Student: The target is PTS galactitol transporter subunit IIB from Chloroflexota: MYKVKIIVVCGSGVAMAMHAAFKLREALEKEKLYVHIDGTGNNELASRIGSYDMVVSNAQVTVKTDKPVFSAIPLITGVGEKELLAQIVAKVKEIQEAKNGAK

The starting binder is a nanobody, numbered straight along its chain: QVQLQESGGGLVQAGGSLRLSCAASGRGFIPLVMAWFRQTPGKEREFVAAIDMSRGSTLYADSVKGRLTISRGNAKNTVSLQMNVLKPDDTAVYYCAAVARVAGLPYEYWGQGTQVTVSS

Predicted starting complex, target first:
Amino acid sequence: MYKVKIIVVCGSGVAMAMHAAFKLREALEKEKLYVHIDGTGNNELASRIGSYDMVVSNAQVTVKTDKPVFSAIPLITGVGEKELLAQIVAKVKEIQEAKNGAK
Amino acid sequence: QVQLQESGGGLVQAGGSLRLSCAASGRGFIPLVMAWFRQTPGKEREFVAAIDMSRGSTLYADSVKGRLTISRGNAKNTVSLQMNVLKPDDTAVYYCAAVARVAGLPYEYWGQGTQVTVSS
Repeated sequence: MYKVKIIVVCGSGVAMAMHAAFKLREALEKEKLYVHIDGTGNNELASRIGSYDMVVSNAQVTVKTDKPVFSAIPLITGVGEKELLAQIVAKVKEIQEAKNGAK
Repeated sequence: QVQLQESGGGLVQAGGSLRLSCAASGRGFIPLVMAWFRQTPGKEREFVAAIDMSRGSTLYADSVKGRLTISRGNAKNTVSLQMNVLKPDDTAVYYCAAVARVAGLPYEYWGQGTQVTVSS
């Protein structure tokens, strides 16, 4: 089973992004989706993004990419959280199926 | 008043180890998350490691995986950062941070920082 790799961008030392990352991990685990989640800063994203399937960020992502990018803000505030989590869950399943799709 | 106090910083040779600690104090303060960040002069503060205070699950920056370990301490509202196989690139001021809810809203809190210097 392919483990989807998620990178969480914590802009300018904001610890709130890590709170969002833990909420994300918990929600995915409730769906039996076990993923790799790493954290990074804005300045490192460009060099690291190639190793990941998805970006979740509390800051604007300026790196050009065709990978899914989601805002962490709804996870931090709670406003729109369920909708965001549903979108991320669906995208994780989609990526997992695509990577496992040789069978 | 919530206060975060880092300790354990200092000078160490490359390949060595240090253990940082951070204690969060304040009447009724219950952190959801505690984390370590670091900063070198002229650069933005960068994420190092975080821990969910209730569940114990952890999250790391890719650059420190396998060498640095965050854990909850023995004392209430305390975390530590075990730093092994230290490199000169690990030289930075290390900041402790916490996230907690006040009246249902999340806030973050920061310590003053502790210097870690890794000599070659």

Tutor: All structures and binding outcomes here are predicted from models of the complex, not measured.

Student: What happens with glycine in place of the binder's Leu59?

Tutor: Leu59, in CDR2, rests against the target's Phe22 and Ile37. Predicted affinity is far lower, so the starting design remains the parent, the best so far and the basis for the next round. No reliable pose emerges, probably because glycine has no side chain to cover that hydrophobic patch.

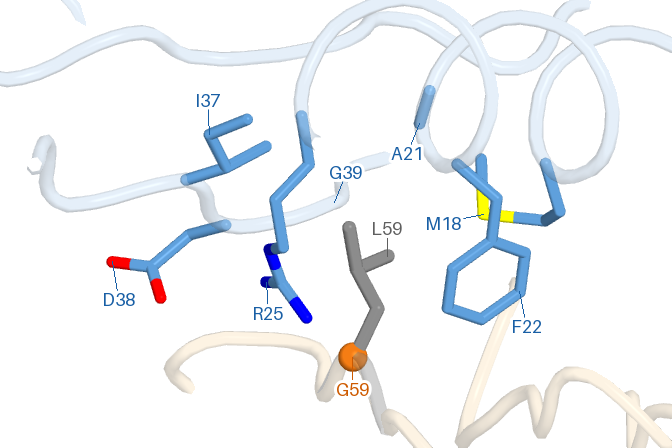
Glycine in place of Leu59, overlaid on the parent's pose near target Phe22 and Ile37, with the old side chain gray, the new residue orange and the target's residues blue. Dashes in these pictures mark polar contacts in a single prediction; only those that persist from model to model count as bonds in the text.

Student: And tyrosine in place of Leu59?

Tutor: The same contacts with target Phe22 and Ile37 are at stake. Computed binding goes down sharply, and the binder's placement becomes uncertain. Tyrosine's large, rigid ring may not fit where leucine does.

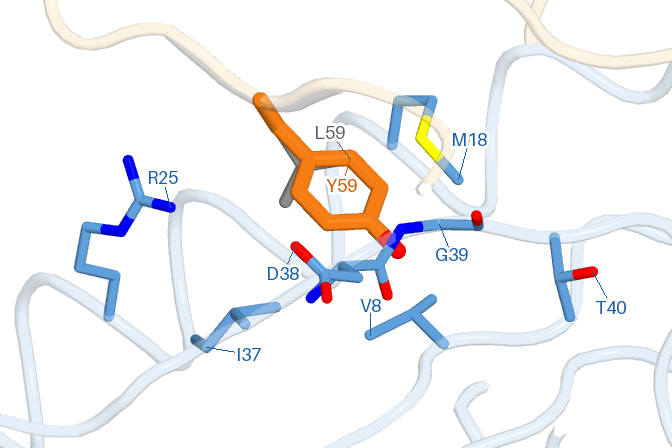
Tyrosine in place of Leu59, overlaid on the parent's pose near target Met18, Arg25 and Ile37.

Student: What about leucine in place of Arg55?

Tutor: This CDR2 arginine forms a salt bridge with the target's Glu26. The substitution is expected to hurt. Leucine finds no lasting contact with the target, and losing the charge pair is the likely cost.

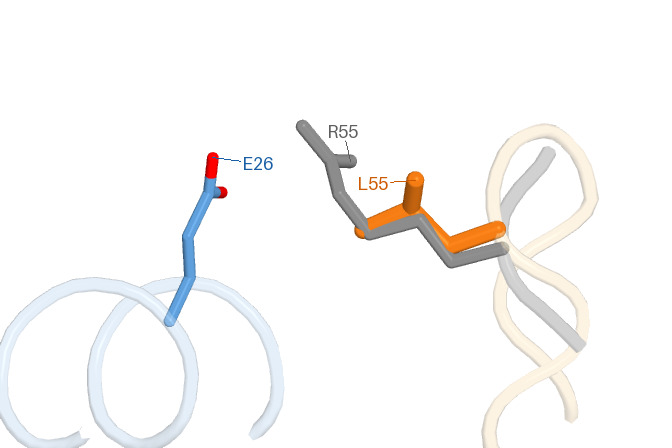
Leucine in place of Arg55, with target Glu26.

Student: How does valine in place of Leu59 fare?

Tutor: Compared with leucine lying on target Phe22 and Ile37, it gives much lower predicted affinity. The complex has no dependable arrangement. Valine is hydrophobic but a carbon shorter, which suggests that reach matters here.

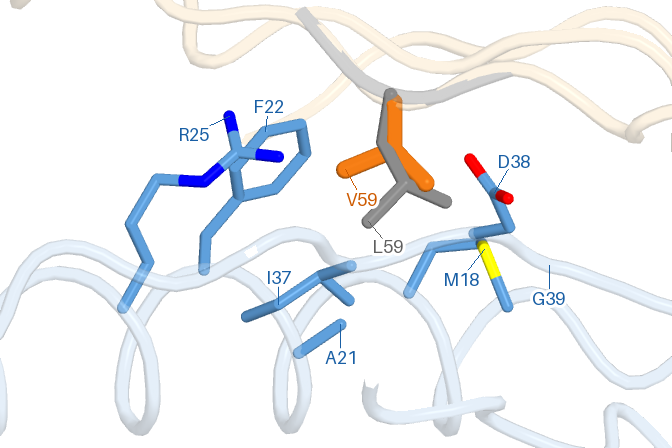
Valine in place of Leu59, overlaid on the parent's pose near target Phe22 and Ile37.

Student: What does tyrosine in place of Ala50 do?

Tutor: Ala50, in CDR2, tucks against the target's Met18 and Phe22. The modelled interface deteriorates badly, leaving no trustworthy pose. A space that suits a methyl group probably cannot hold an aromatic ring.

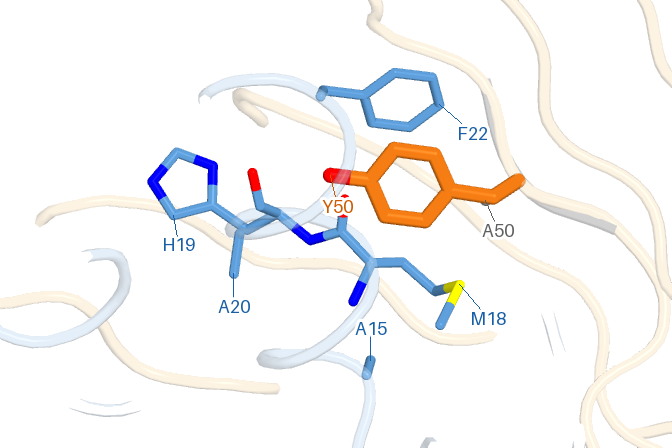
Tyrosine in place of Ala50, overlaid on the parent's pose near target Met18, His19 and Phe22.

Student: And threonine in place of Val99?

Tutor: Val99, in CDR3, touches Ala15, Met16 and His19 on a target helix. This is expected to reduce affinity greatly. The binder adopts a different pose, with Thr99 against target Met18. Threonine resembles valine in shape, so its hydroxyl may be poorly accommodated in the original spot.

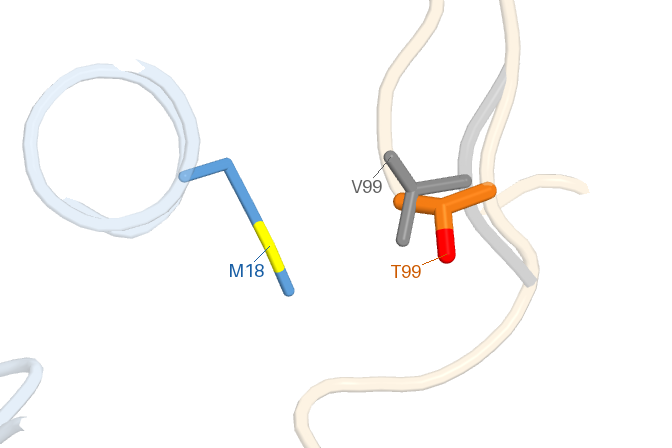
Threonine in place of Val99 beside target Met18, with the parent overlaid on the new pose.

Student: Suppose serine goes in place of Ala50, and isoleucine in place of Ser57?

Tutor: Ala50 meets target Met18 and Phe22, while Ser57, also in CDR2, only grazes target Phe22 and Arg25. Computed binding goes down steeply, and the binder cannot be placed with confidence. Burying a hydroxyl at 50 or adding bulk at 57 could be responsible, but this round cannot separate them.

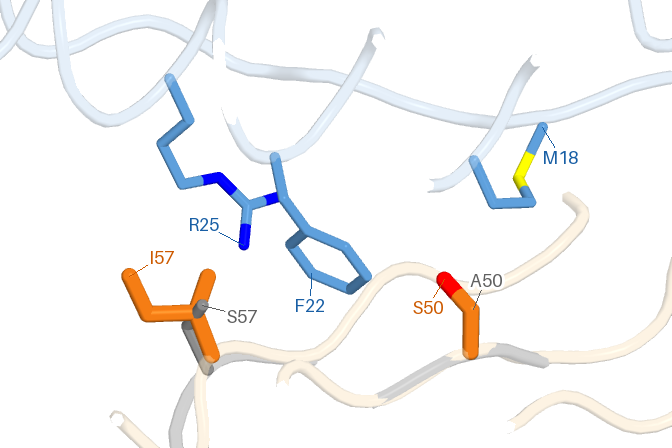
Serine in place of Ala50 and isoleucine in place of Ser57, overlaid on the parent's pose near target Met18, Phe22 and Arg25.

Student: What about glutamate in place of Leu59?

Tutor: That replaces the leucine covering target Phe22 and Ile37. Predicted affinity is far lower, with no convincing pose. A negative charge probably suits neither this hydrophobic patch nor the target's nearby Asp38.

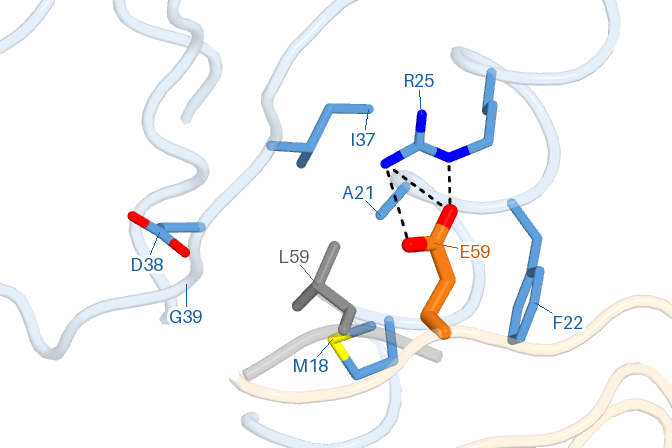
Glutamate in place of Leu59, with target Phe22, Ile37 and Asp38.

Student: And proline in place of Ala50?

Tutor: This is again the alanine against target Met18 and Phe22. The substitution is expected to hurt severely, so the starting design is still the parent. No clear pose appears. Proline lacks a backbone amide hydrogen and restricts the chain, so it may distort the binder here.

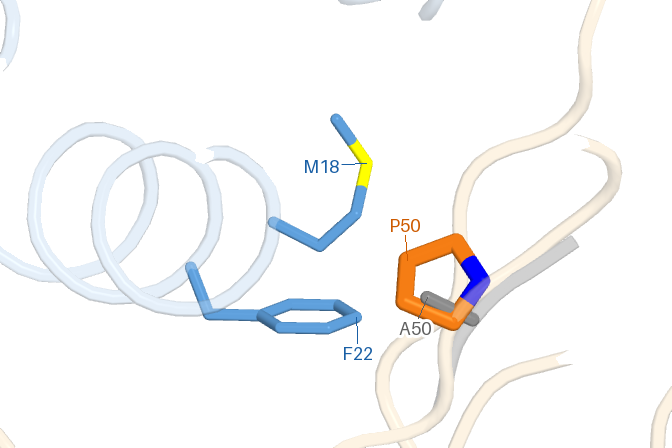
Proline in place of Ala50, overlaid on the parent's pose near target Met18 and Phe22.

Student: What comes of arginine in place of Asp52, with aspartate in place of Ser57?

Tutor: In CDR2, Asp52 leans on target Phe22, and Ser57 just brushes target Phe22 and Arg25. Predicted affinity is far higher, and this design becomes the parent. Both new residues lie against Phe22, while Arg52 forms a salt bridge with target Glu26 and Asp57 with target Arg25. The binder's Glu108 loses its packing against target Met16. Matching the charges around the aromatic ring plausibly explains the gain, though the credit belongs to the pair.

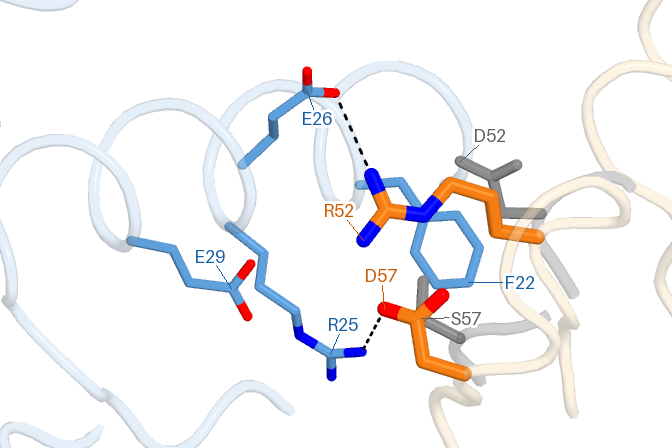
Arginine in place of Asp52 and aspartate in place of Ser57, with target Phe22, Arg25 and Glu26.

Student: How about aspartate in place of Ala97?

Tutor: Ala97, in CDR3, scarcely reaches the target's Ala15. Computed binding goes up, and Asp97 joins the parent. It sits against Ala15 and hydrogen-bonds to the backbone of target Val14 and Ala15. These residues begin a helix, where exposed amide groups welcome a carboxylate, which is the likely benefit. Framework contacts shift too: among other changes, binder Glu46 is no longer close to the like-charged target Glu44.

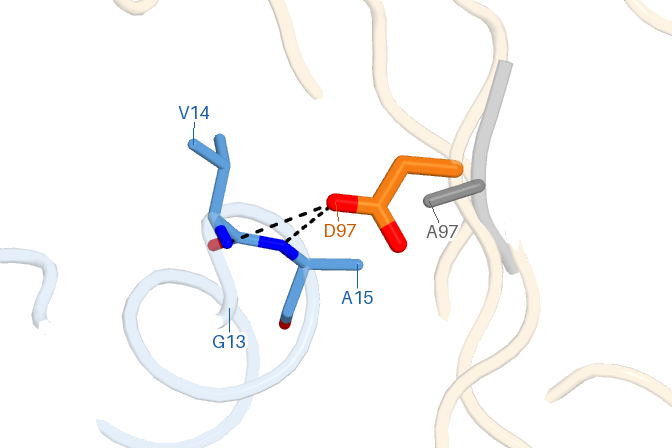
Aspartate in place of Ala97, with target Gly13, Val14 and Ala15.

Student: And next door, valine in place of Ala98?

Tutor: Ala98 has only marginal contact with target Ala15. Predicted affinity is about the same, so the parent stays. Valine is just as peripheral, which may be why. Binder Asp97 loses its hydrogen bond to target Val14, while binder Arg101 moves clear of the like-charged target Lys23.

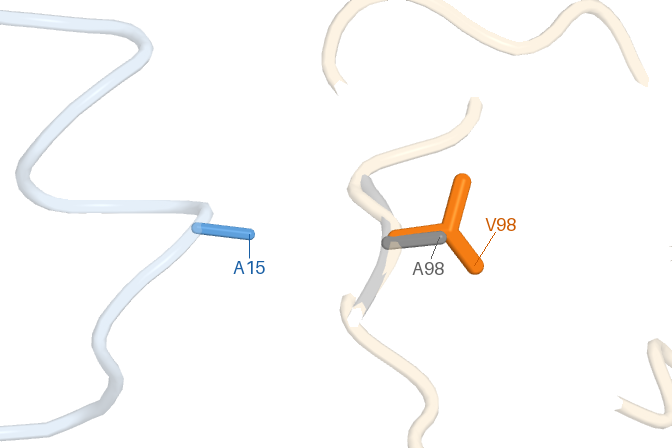
Valine in place of Ala98, with target Ala15.

Student: What does glutamate in place of Val99 do?

Tutor: In this parent, Val99 contacts target Ala15 and Met16. Computed binding holds level, and valine is retained. Glutamate keeps those contacts and adds packing and a hydrogen bond with target His19, while binder Arg45 loses a hydrogen bond to the backbone of target Ser12. Unlike threonine, glutamate may be long enough to pack with its stem and carry its polar end to a partner.

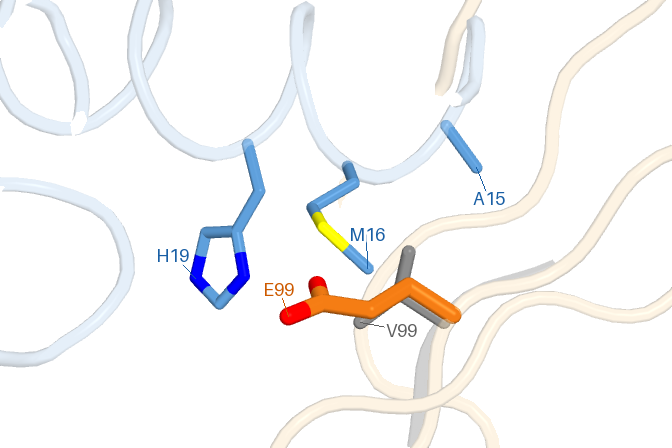
Glutamate in place of Val99, with target Ala15, Met16 and His19.

Student: What about leucine in place of Arg55 on this parent?

Tutor: Arg55 still pairs with target Glu26, now alongside binder Arg52. The substitution is expected to reduce affinity, and it is dropped. Leucine again has no stable partner. Other contacts rearrange, with binder Asp62 and Asp97 losing hydrogen bonds and binder Lys65 gaining a salt bridge to target Asp38. It seems that Arg52 does not make Arg55 dispensable.

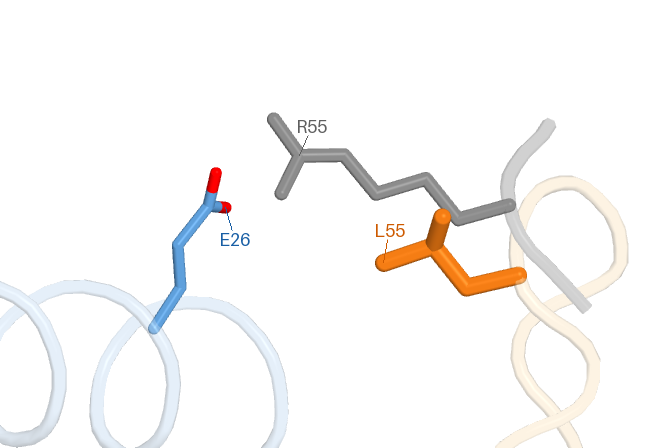
Leucine in place of Arg55, shown with target Glu26.

Student: And asparagine in place of Arg52?

Tutor: Arg52 lies on target Phe22 and pairs with target Glu26. Predicted affinity is essentially unchanged, and the parent keeps arginine. Asparagine holds the Phe22 contact without the salt bridge, suggesting that this bridge adds little while binder Arg55 and Asp57 are present.

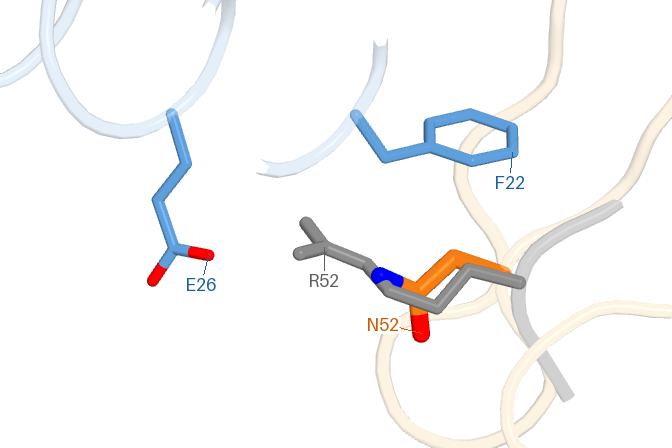
Asparagine in place of Arg52, with target Phe22 and Glu26.

Student: How does phenylalanine in place of Val33 turn out?

Tutor: Val33, in CDR1, nestles against target Ala15, His19 and Phe22. The modelled interface deteriorates greatly, so valine stays. There is no credible pose, perhaps because the ring is too large to let the target helix settle against the binder.

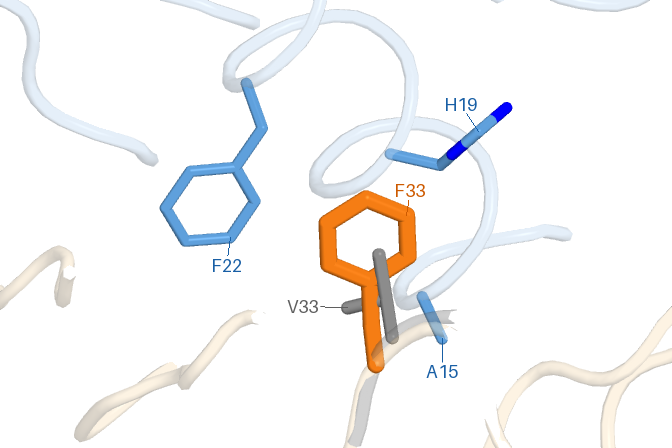
Phenylalanine in place of Val33, with target Ala15, His19 and Phe22.

Student: What about serine in place of Asp57, together with serine in place of Thr58?

Tutor: Asp57 touches target Phe22 and pairs with target Arg25, to which the backbone of Thr58 also hydrogen-bonds. Computed binding hardly moves, and the parent stands. Ser57 only skims those residues, while Ser58 keeps the backbone bond. So the salt bridges from positions 52 and 57 each appear dispensable in turn. Either may suffice, or removing Asp52 near target Glu26 may have contributed to the earlier gain.

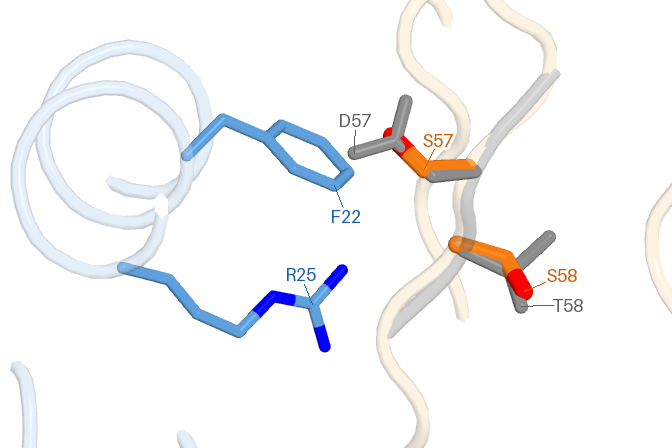
Serine in place of both Asp57 and Thr58, with target Phe22 and Arg25.

Student: And isoleucine in place of Leu59?

Tutor: Leu59 now contacts target Ala21, Phe22, Arg25 and Ile37. The substitution is expected to enhance affinity, and it is carried into the parent. Isoleucine gives up Arg25, keeps the others and adds target Met18 and Asp38. With the same size but different branching, it probably fits the patch more closely. Other shifts may count as well: binder Arg55 gains a salt bridge with target Glu29, while binder Asp62 and Asp97 lose hydrogen bonds.

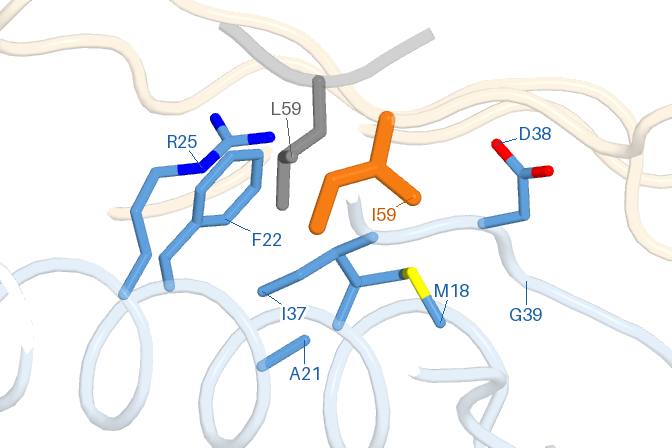
Isoleucine in place of Leu59, with target Met18, Ala21, Phe22, Ile37 and Asp38.

Student: What happens with histidine in place of Arg101 and leucine in place of Tyr107?

Tutor: Both are in CDR3, where Arg101 lies near the like-charged target Lys23 and Tyr107 lightly brushes target Met16. Predicted affinity is much the same, so neither substitution is kept. His101 only grazes target His19, Leu107 stays at the fringe of Met16, and binder Glu108 loses a hydrogen bond to that methionine's backbone. Relief from repulsion may offset that loss, or both positions may matter little.

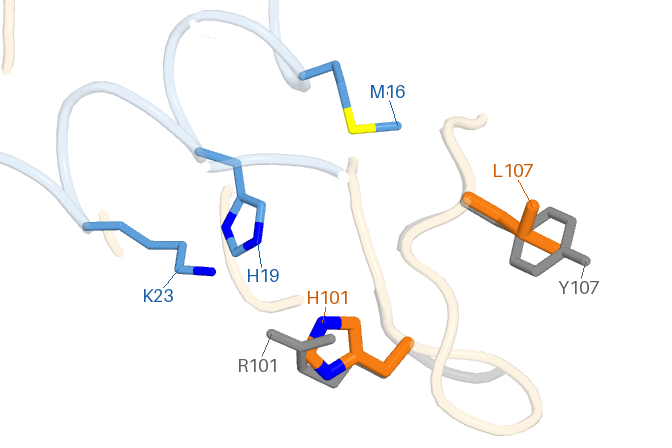
Histidine in place of Arg101 and leucine in place of Tyr107, with target Met16, His19 and Lys23.

Student: Which design is best overall?

Tutor: The one carrying Arg52, Asp57, Ile59 and Asp97. Its predicted affinity is far higher than the starting design's, and its interface is modelled with confidence. Its sequence is: QVQLQESGGGLVQAGGSLRLSCAASGRGFIPLVMAWFRQTPGKEREFVAAIRMSRGDTIYADSVKGRLTISRGNAKNTVSLQMNVLKPDDTAVYYCDAVARVAGLPYEYWGQGTQVTVSS

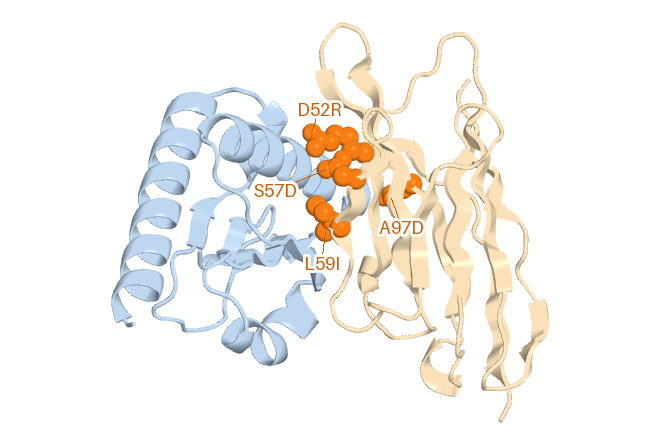
The final complex, with the target pale blue, the binder pale orange and the side chains that differ from the start as orange spheres.

Student: So what does this target want from a binder?

Tutor: The predictions favor a close hydrophobic fit around the target's Met18, Phe22 and Ile37. On the binder, that means compact Val33 and Ala50, with isoleucine ahead of leucine at 59. Framework Phe47 also covers Met18, though no round tests it.

They also favor complementary charges around that patch. Arginine is preferred over leucine at binder position 55, facing target Glu26 or Glu29. Binder Arg52 and Asp57 are expected to help as a pair, although each position tolerates a neutral polar residue while the other is kept. At the start of the target helix, around Val14 and Ala15, the models favor a carboxylate that accepts backbone hydrogen bonds, as binder Asp97 does alongside Glu108. Binder position 99 accepts valine or glutamate.

The choices to avoid in the binder, by these predictions, are aromatic bulk at 33, 50 or 59, proline at 50, a shorter or acidic residue at 59, threonine at 99, and serine at 50 combined with isoleucine at 57.